Changing a minibinder against an Adineta phosphatase domain protein

The target is a dual specificity phosphatase catalytic domain-containing protein from Adineta.

Target sequence: MGQGMSEVASGVYVTSALVARQSKVLDEFGITHVISIQAKPINPFAHREYLLIPAKDHVSQDLLQFAGQCNDFIHSARLNQGKVLIHW

Starting binder sequence: SEALEEIIEQFEEEAEEILEEVIEDASPRVKRKVRKVFRKLLAQLKRGYRRYAAQGKTEEELEEYRFVILLILRHNLRKGLIEALAEAEQ

Folding the sequences together gives this model.
């Protein structure tokens, strides 16, 4: 199972898709916003904001295409004193 | 703009540091393969940076964006390394 959450910037965390499905873990870290980057995005938990990004072929192109959208989401979350989790 | 070019220059420096970290222990052949991936990816990321900046973003947003694309860069360089190592094993 390993380490669950890495805080990679103030209020921004990176984790695995497996950990991201554990609502209690996300609650412990105070996660309010989630960016889900995978071919089959998870179902959002009701009390959090989600940005769902479908990862298809060529992951680098998919992530590059959505980098601006991801950053806008992170910036908005920070303006509202939120914490963001990113997983892929 | 001059400020944007300084930001992109900082991104390039950080990106090169990540590349060297990722390939530190690789053979010369594997390094060449990953450096080729890096050059293509860096060009794409720089174009994306300029497009993002052209949307009228604040300096804070541009600094945050650099963090996001460095995460993308590291992820894809590690995948490129794994692929290059697998090809060398054939």
């Amino acid at each position: 199972m390993g380490q669950g959450m890495s805080e990679v910037a103030s209020g921004v965390y990176v984790t695995s898709a497996l950990v991201a499905r554990q609502s209690k873990v996300l609650d412990e870290f105070g996660i309010t916003h989630v960016i889900s980057i995978q071919a089959k995005p998870i179902n959002p938990f009701a009390h959090r904001e989600y940005l769902l990004i479908p990862a298809k072929d060529h992951v680098s192109q998919d992530l590059l295409q959505f980098a601006g959208q991801c950053n806008d989401f992170i910036h908005s979350a920070r303006l509202n004193q939120g914490k963001v989790l990113i997983h892929w | 703009s001059e400020a944007l070019e300084e930001i992109i220059e900082q991104f390039e420096e950080e990106a090169e540091e990540i590349l060297e970290e990722v390939i530190e222990d690789a053979s010369p052949r594997v390094k060449r393969k990953v450096r080729k991936v890096f050059r293509k990816l860096l060009a794409q990321l720089k174009r994306g940076y300029r497009r993002y900046a052209a949307q009228g973003k604040t300096e804070e947003e541009l600094e945050e964006y650099r963090f996001v694309i460095l995460l993308i860069l590291r992820h894809n360089l590690r995948k490129g390394l794994i692929e290059a190592l697998a090809e060398a094993e054939q």

All structures and changes in binding described here come from prediction, not measurement.

1. Q: What does Y65V, in the binder's third helix, do to the starting design?

A: The variant is predicted to bind far worse and is dropped. Y65 lies against the target's helical residues A67, G68 and N71, with a backbone hydrogen bond to N71. With valine, no reliable bound arrangement emerges. Alanine and glycine leave room for a broad ring to lie close to a helix, and a short, branched side chain probably cannot cover that surface.

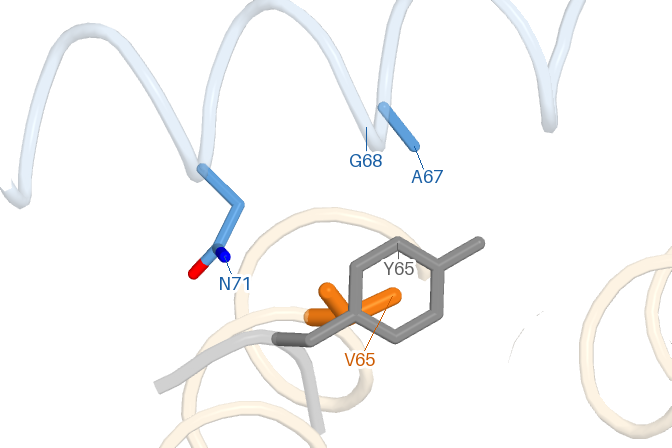
Y65V beside target A67, G68 and N71, with the old side chain in gray, the new one in orange and target residues in blue. Each close-up shows one of several predicted models, with close polar atoms joined by dashes; the description keeps to bonds found in a majority of the models.

2. Q: How does L45M, in the binder's second helix, compare with the starting design?

A: It ranks higher and becomes the best design so far. Both leucine and methionine rest against target L64, so a new partner does not explain the gain. The flexible, unbranched methionine may simply settle more easily against this hydrophobic neighbor.

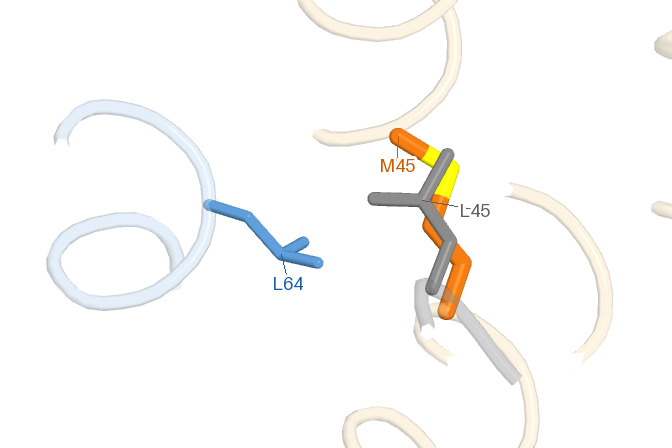
L45M with target L64.

3. Q: What follows from Y52E/K57N, in the binder's second helix and the loop after it?

A: The pair is predicted to bind far worse and is discarded. Binder Y52 packs against target G68 and N71 and hydrogen-bonds to N71 and D72, while binder K57 forms a salt bridge with D72. The variant has no dependable placement on the target. Removing a ring and a positive charge while adding an acid near D72 looks unfavorable, though the effects of the two changes cannot be separated.

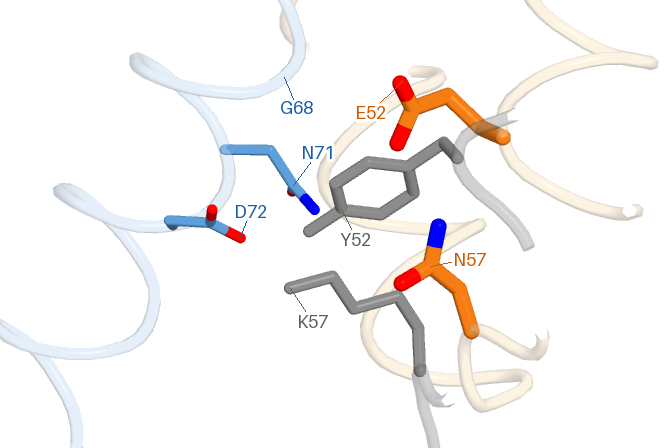
Y52E/K57N with target G68, N71 and D72.

4. Q: How does the design respond to K31R, in the binder's second helix?

A: It ranks about level with the best design so far, and K31 stays. Neither lysine nor arginine makes lasting contact with the target, and the swap preserves the positive charge.

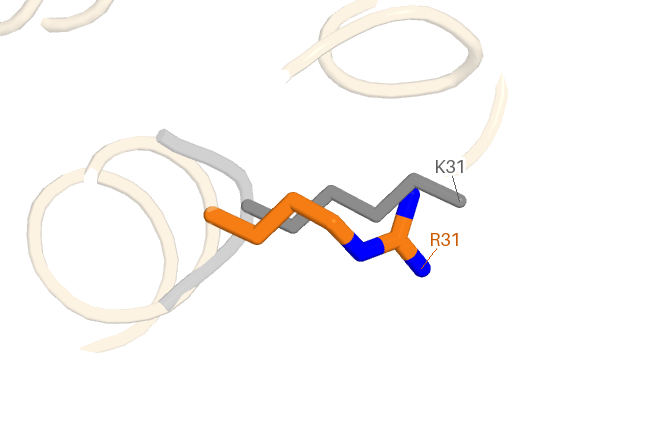
K31R, with no target residue near enough to draw.

5. Q: What is the effect of F11L/Y65F, in the binder's first and third helices?

A: This variant is predicted to bind better and takes over as the best design so far, keeping M45. Position 11 stays off the interface with either residue. F65 retains the packing on target A67, G68 and N71 and the backbone hydrogen bond to N71, which suggests that the tyrosine hydroxyl is dispensable.

The binder's second helix also changes its contacts: V37 gains target V59, Q44 gains target D62 and L64, and M45 leaves L64. Either change could be behind the improvement, since F11L might act through the binder's own packing.

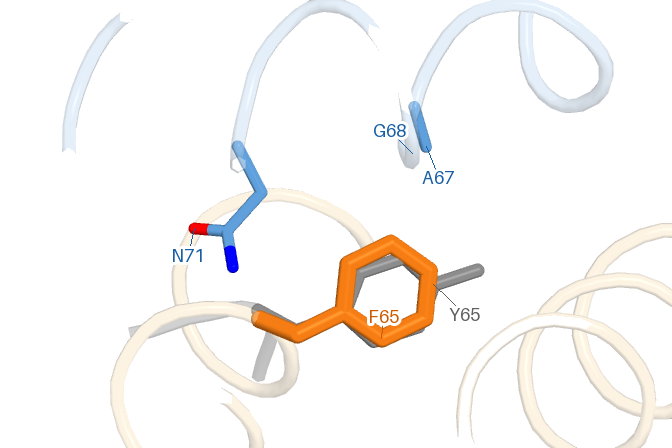
Y65F with target A67, G68 and N71.

6. Q: Where does I72Y/H75Y, both in the binder's third helix, rank?

A: It ranks lower than the best design so far and is set aside. Binder I72 sits among target L63, L64, A67 and W88. Tyrosine keeps L63 and W88 and reaches target I37, but gives up L64 and A67. Binder position 75 meets W88 as either histidine or tyrosine, and binder N76 loses target L63. The ring at 72 may fit this hydrophobic patch less well than isoleucine, but the change at 75 could also contribute.

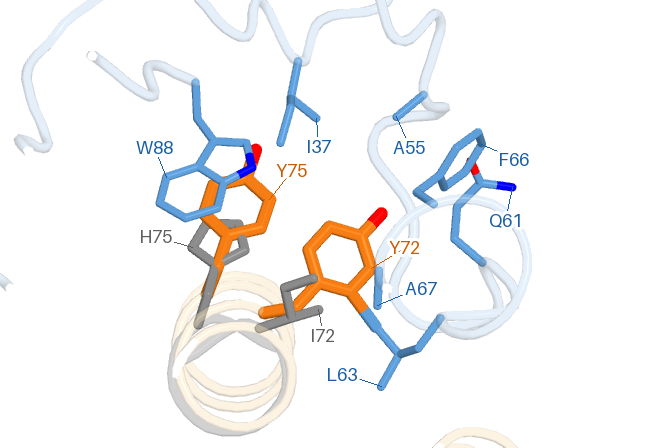
I72Y/H75Y amid target residues including I37, L63, A67 and W88.

7. Q: What comes of I82V, toward the end of the binder's third helix?

A: Predicted binding is essentially unchanged, and I82 remains. Neither side chain engages the target consistently, so the missing methyl group takes nothing evident from the interface.

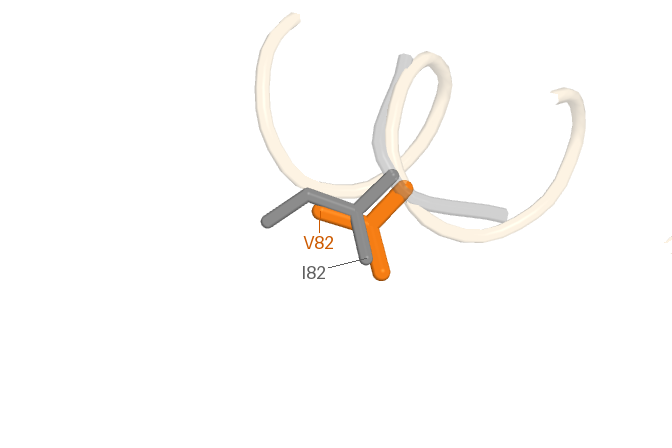
I82V, with no target residue within drawing range.

8. Q: What does K31R do now that the binder carries L11 and F65?

A: The variant ranks about the same as the best design so far and is not adopted. Position 31 still has no stable partner on the target. Binder N76 loses touch with target L63 at no clear cost, hinting that this contact contributes little.

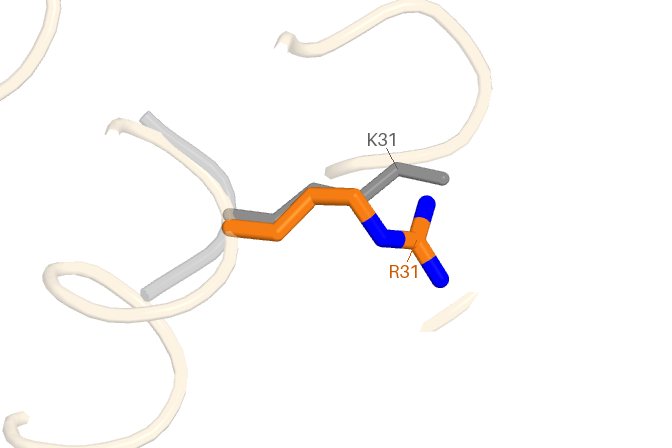
K31R, with no target residue close enough to show.

9. Q: How does A54G, late in the binder's second helix, fare?

A: It is predicted to bind about as well as the best design so far, which keeps A54. Neither residue holds a contact with the target. Glycine tends to destabilize helices, but may be easier to accommodate this near the end of one.

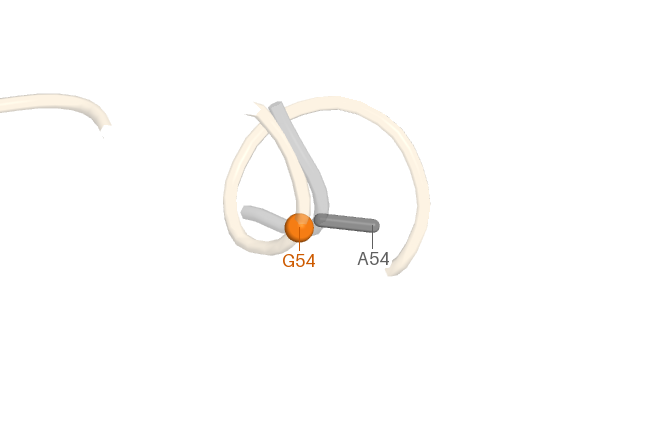
A54G, with no target residue near enough to appear.

10. Q: What happens with F67K/H75M, in the binder's third helix?

A: The pair ranks far lower and is not kept. Binder F67 covers target strand residues V8 and A9, whereas lysine finds no lasting partner. M75 meets target W88, as histidine does. Elsewhere, binder V37, L71 and N76 lose target V59, W88 and L63 respectively, while binder E83 picks up V59. Replacing a ring with a charge beside a nonpolar patch is a plausible cause, although F67K is not tested alone.

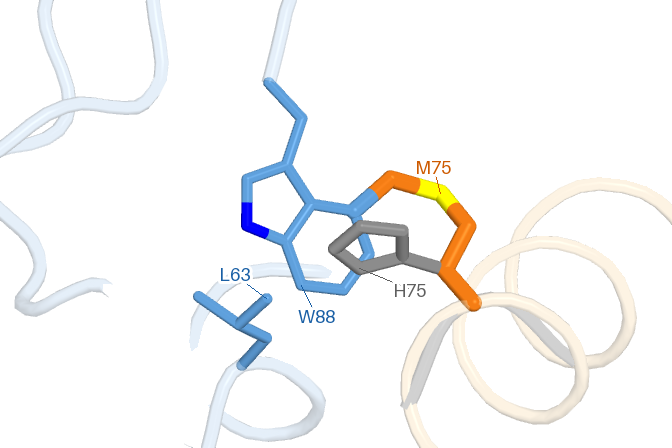
H75M with target L63 and W88.

11. Q: What does K57E, in the loop between the binder's second and third helices, do?

A: Predicted binding is far worse, so K57 stays. The lysine pairs with target D72, and with glutamate the binder has no convincing position on the target. Reversing the charge probably turns attraction into repulsion, at a site where binder E61 already lies close to D72. This single change supports the idea that losing K57 also matters in trial 3.

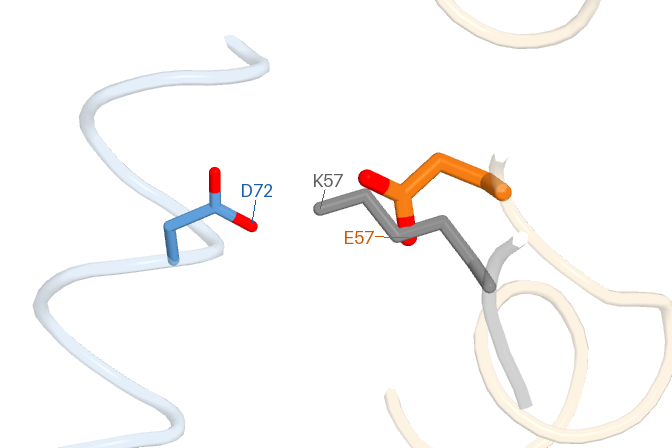
K57E beside target D72, with the variant laid onto the earlier design's pose.

12. Q: What is the outcome of E61D, early in the binder's third helix?

A: The variant ranks far lower and is discarded. E61 makes a backbone hydrogen bond with target N71 and lies against target H75, despite the nearby negative charge of target D72. With aspartate, the predicted complex is unreliable. The charge is the same, so the shorter side chain may pack poorly on H75 or hold its carboxylate awkwardly near D72. Aspartate also favors helices less than glutamate does.

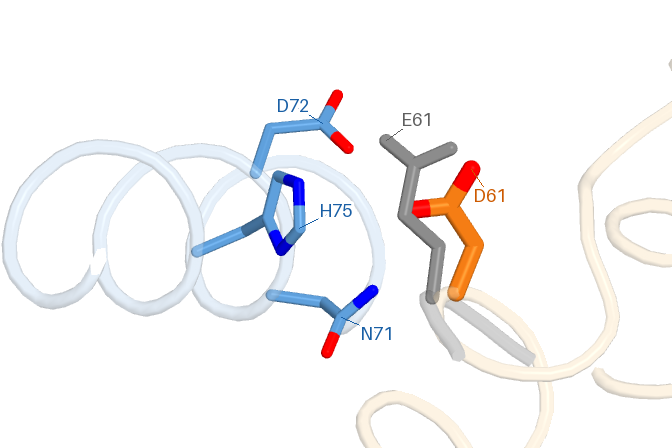
E61D with target N71, D72 and H75.

13. Q: How does Q44L, in the binder's second helix, compare with the best design so far?

A: The two rank about equally, and Q44 is retained. Glutamine touches target D62 and L64, while leucine touches only L64. A better hydrophobic match to L64 may offset the loss of D62, or the position may simply contribute little.

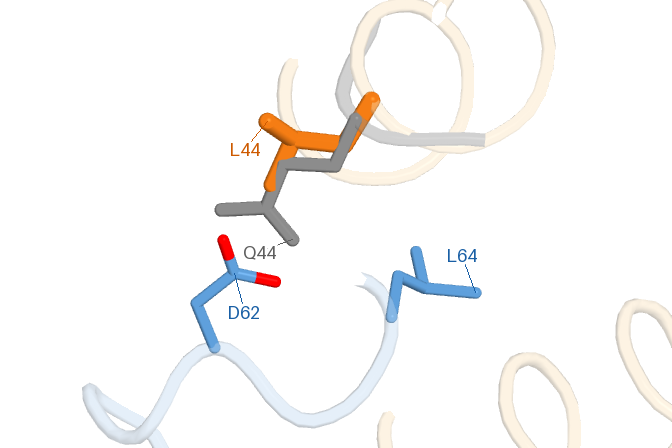
Q44L with target D62 and L64.

14. Q: What results from E61Y/H75W, in the binder's third helix?

A: The design is predicted to bind far worse, and neither change goes forward. Y61 keeps the backbone hydrogen bond to target N71 and the packing on target H75, and removes the like charge beside target D72. Binder W75 touches target L63 as well as W88, but binder L71 and I72 both lose W88. The bulky tryptophan may crowd out its neighbors. However, position 61 is sensitive too, as E61D shows, so the loss cannot be assigned to either change.

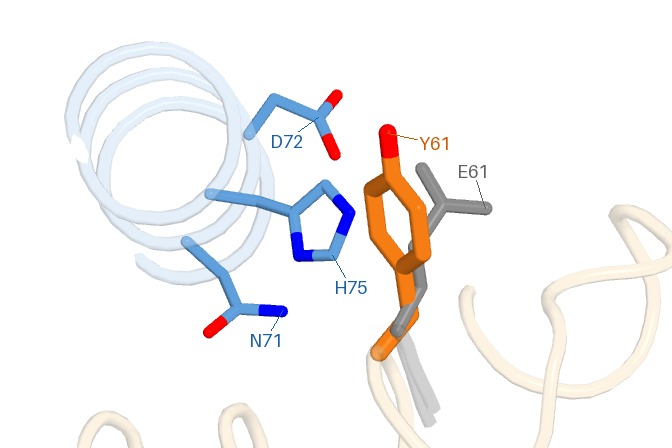
E61Y with target N71, D72 and H75.

15. Q: What does F65T, in the binder's third helix, do?

A: It ranks far lower, and F65 remains. Threonine holds on to target A67 but loses G68 and N71, including the backbone hydrogen bond, and the binder shifts on the target. Binder Y52 gains target L64 and binder E64 gains a backbone hydrogen bond to N71, while binder V37 and Q44 lose their partners V59, D62 and L64. Together with Y65V, this suggests that a small, branched residue cannot stand in for a ring here.

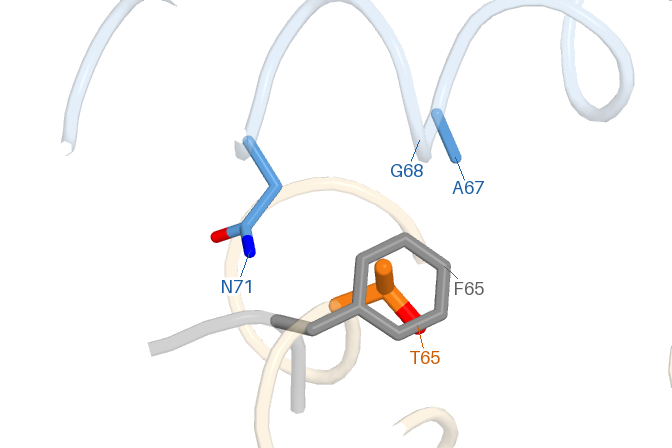
F65T with target A67, G68 and N71.

16. Q: How does the design fare with N76S, in the binder's third helix?

A: It is predicted to bind better and becomes the best design so far, with S76 joining L11, M45 and F65. Asparagine rests on target L63, whereas serine only grazes target V59 and L63. The contacts alone do not explain the gain. One possibility is that a polar amide is poorly suited to this hydrophobic part of the target loop, and a smaller residue intrudes less.

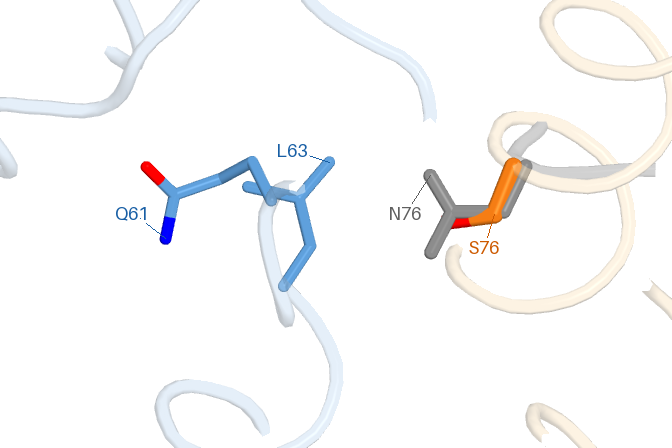
N76S with target Q61 and L63.

17. Q: What is the effect of I72V, in the binder's third helix?

A: The ranking hardly moves, and I72 stays. Valine keeps target L63, L64 and W88 but no longer reaches target A67, which binder I69 now touches. Binder K79 loses target V59. The patch appears to tolerate a slightly smaller aliphatic residue, perhaps because a neighbor takes up part of its work.

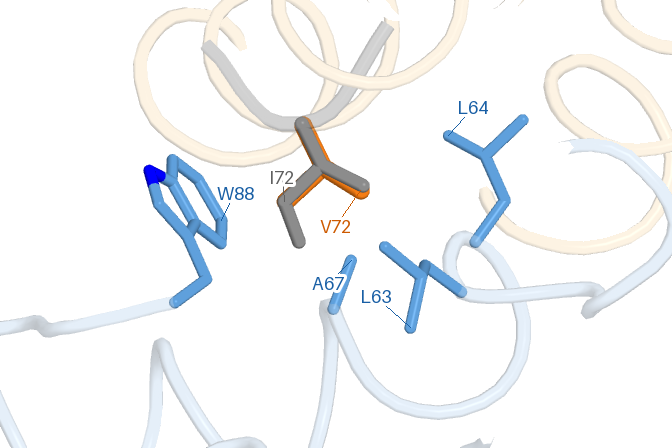
I72V with target L63, L64, A67 and W88.

18. Q: Where does V68Y, in the binder's third helix, rank?

A: It ranks lower than the best design so far and is dropped. Valine sits against target A67 and N71. Tyrosine keeps A67, gives up N71 and extends to target C70, I74 and I86. Binder I69 gains target L64 as binder L41 loses it, and binder E83 gains target V59. Reaching more of the target does not help here, possibly because the ring disturbs the surrounding fit or buries its hydroxyl among nonpolar residues.

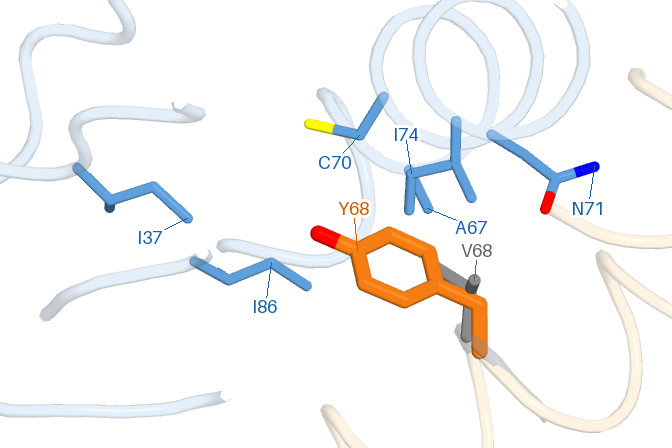
V68Y amid target residues including A67, C70, N71, I74 and I86.

19. Q: What follows from L73E, in the binder's third helix?

A: The variant is predicted to bind far worse and is not kept. L73 only brushes target L64, yet with glutamate no trustworthy complex is predicted. So faint a contact hardly explains the loss. A charge here may be costly to bury near L64, or may upset the packing between the binder's own helices.

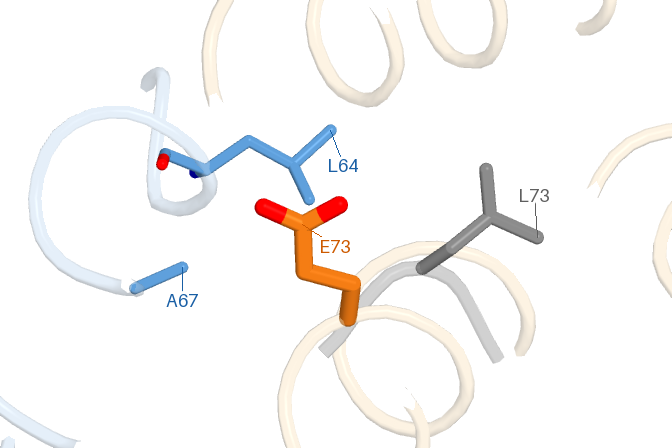
L73E with target L64 and A67, the variant being laid onto the earlier design's pose.

The best design overall comes from trial 16 and carries F11L/L45M/Y65F/N76S. It ranks far higher than the start, and its interface is predicted with confidence.

Final binder sequence: SEALEEIIEQLEEEAEEILEEVIEDASPRVKRKVRKVFRKLLAQMKRGYRRYAAQGKTEEELEEFRFVILLILRHSLRKGLIEALAEAEQ

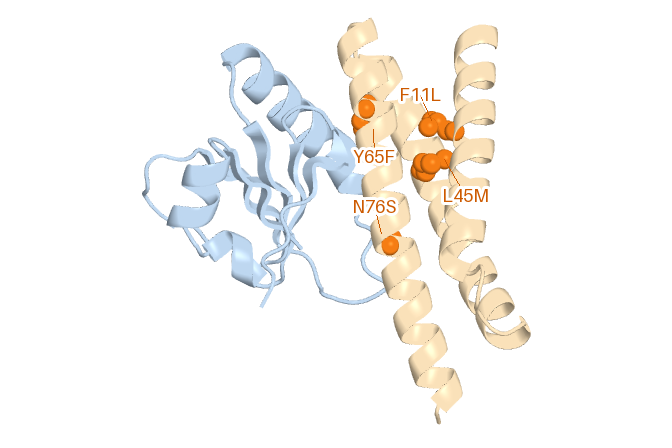
The final complex, with the target in pale blue, the binder in pale orange and the side chains that differ from the start as orange spheres.

What this target wants from a binder

Along the target helix bearing A67, G68 and N71, the predictions favor an aromatic ring at binder position 65 and a compact valine at 68. Binder Y52 adds packing and hydrogen bonds to target N71 and D72, and a positive residue at binder 57 pairs with D72. Glutamate is favored over aspartate at binder 61. Binder E60 and E64 also meet target H75, and E64 forms a salt bridge with target R78, though neither is varied.

The hydrophobic surface formed by target V8, A9, V14, L63, L64 and W88 is matched by binder F67, L71 and isoleucine or valine at 72. Binder H75 rests on W88, and every variant replacing it ranks lower, always alongside another change. Binder V37, L41 and Q44 cover target V59, L64 and D62, while binder K79 forms a salt bridge with target D57. Methionine at binder 45 and serine at 76 are favored for less certain reasons.

The predictions argue against small branched residues at binder 65, tyrosine at 68 and glutamate at 57 or 73. With less certainty, because the changes come in pairs, they also disfavor an acid at 52, lysine at 67 and larger rings at 61, 72 and 75. The modest swaps tried at 31, 54 and 82, away from the interface, make little predicted difference.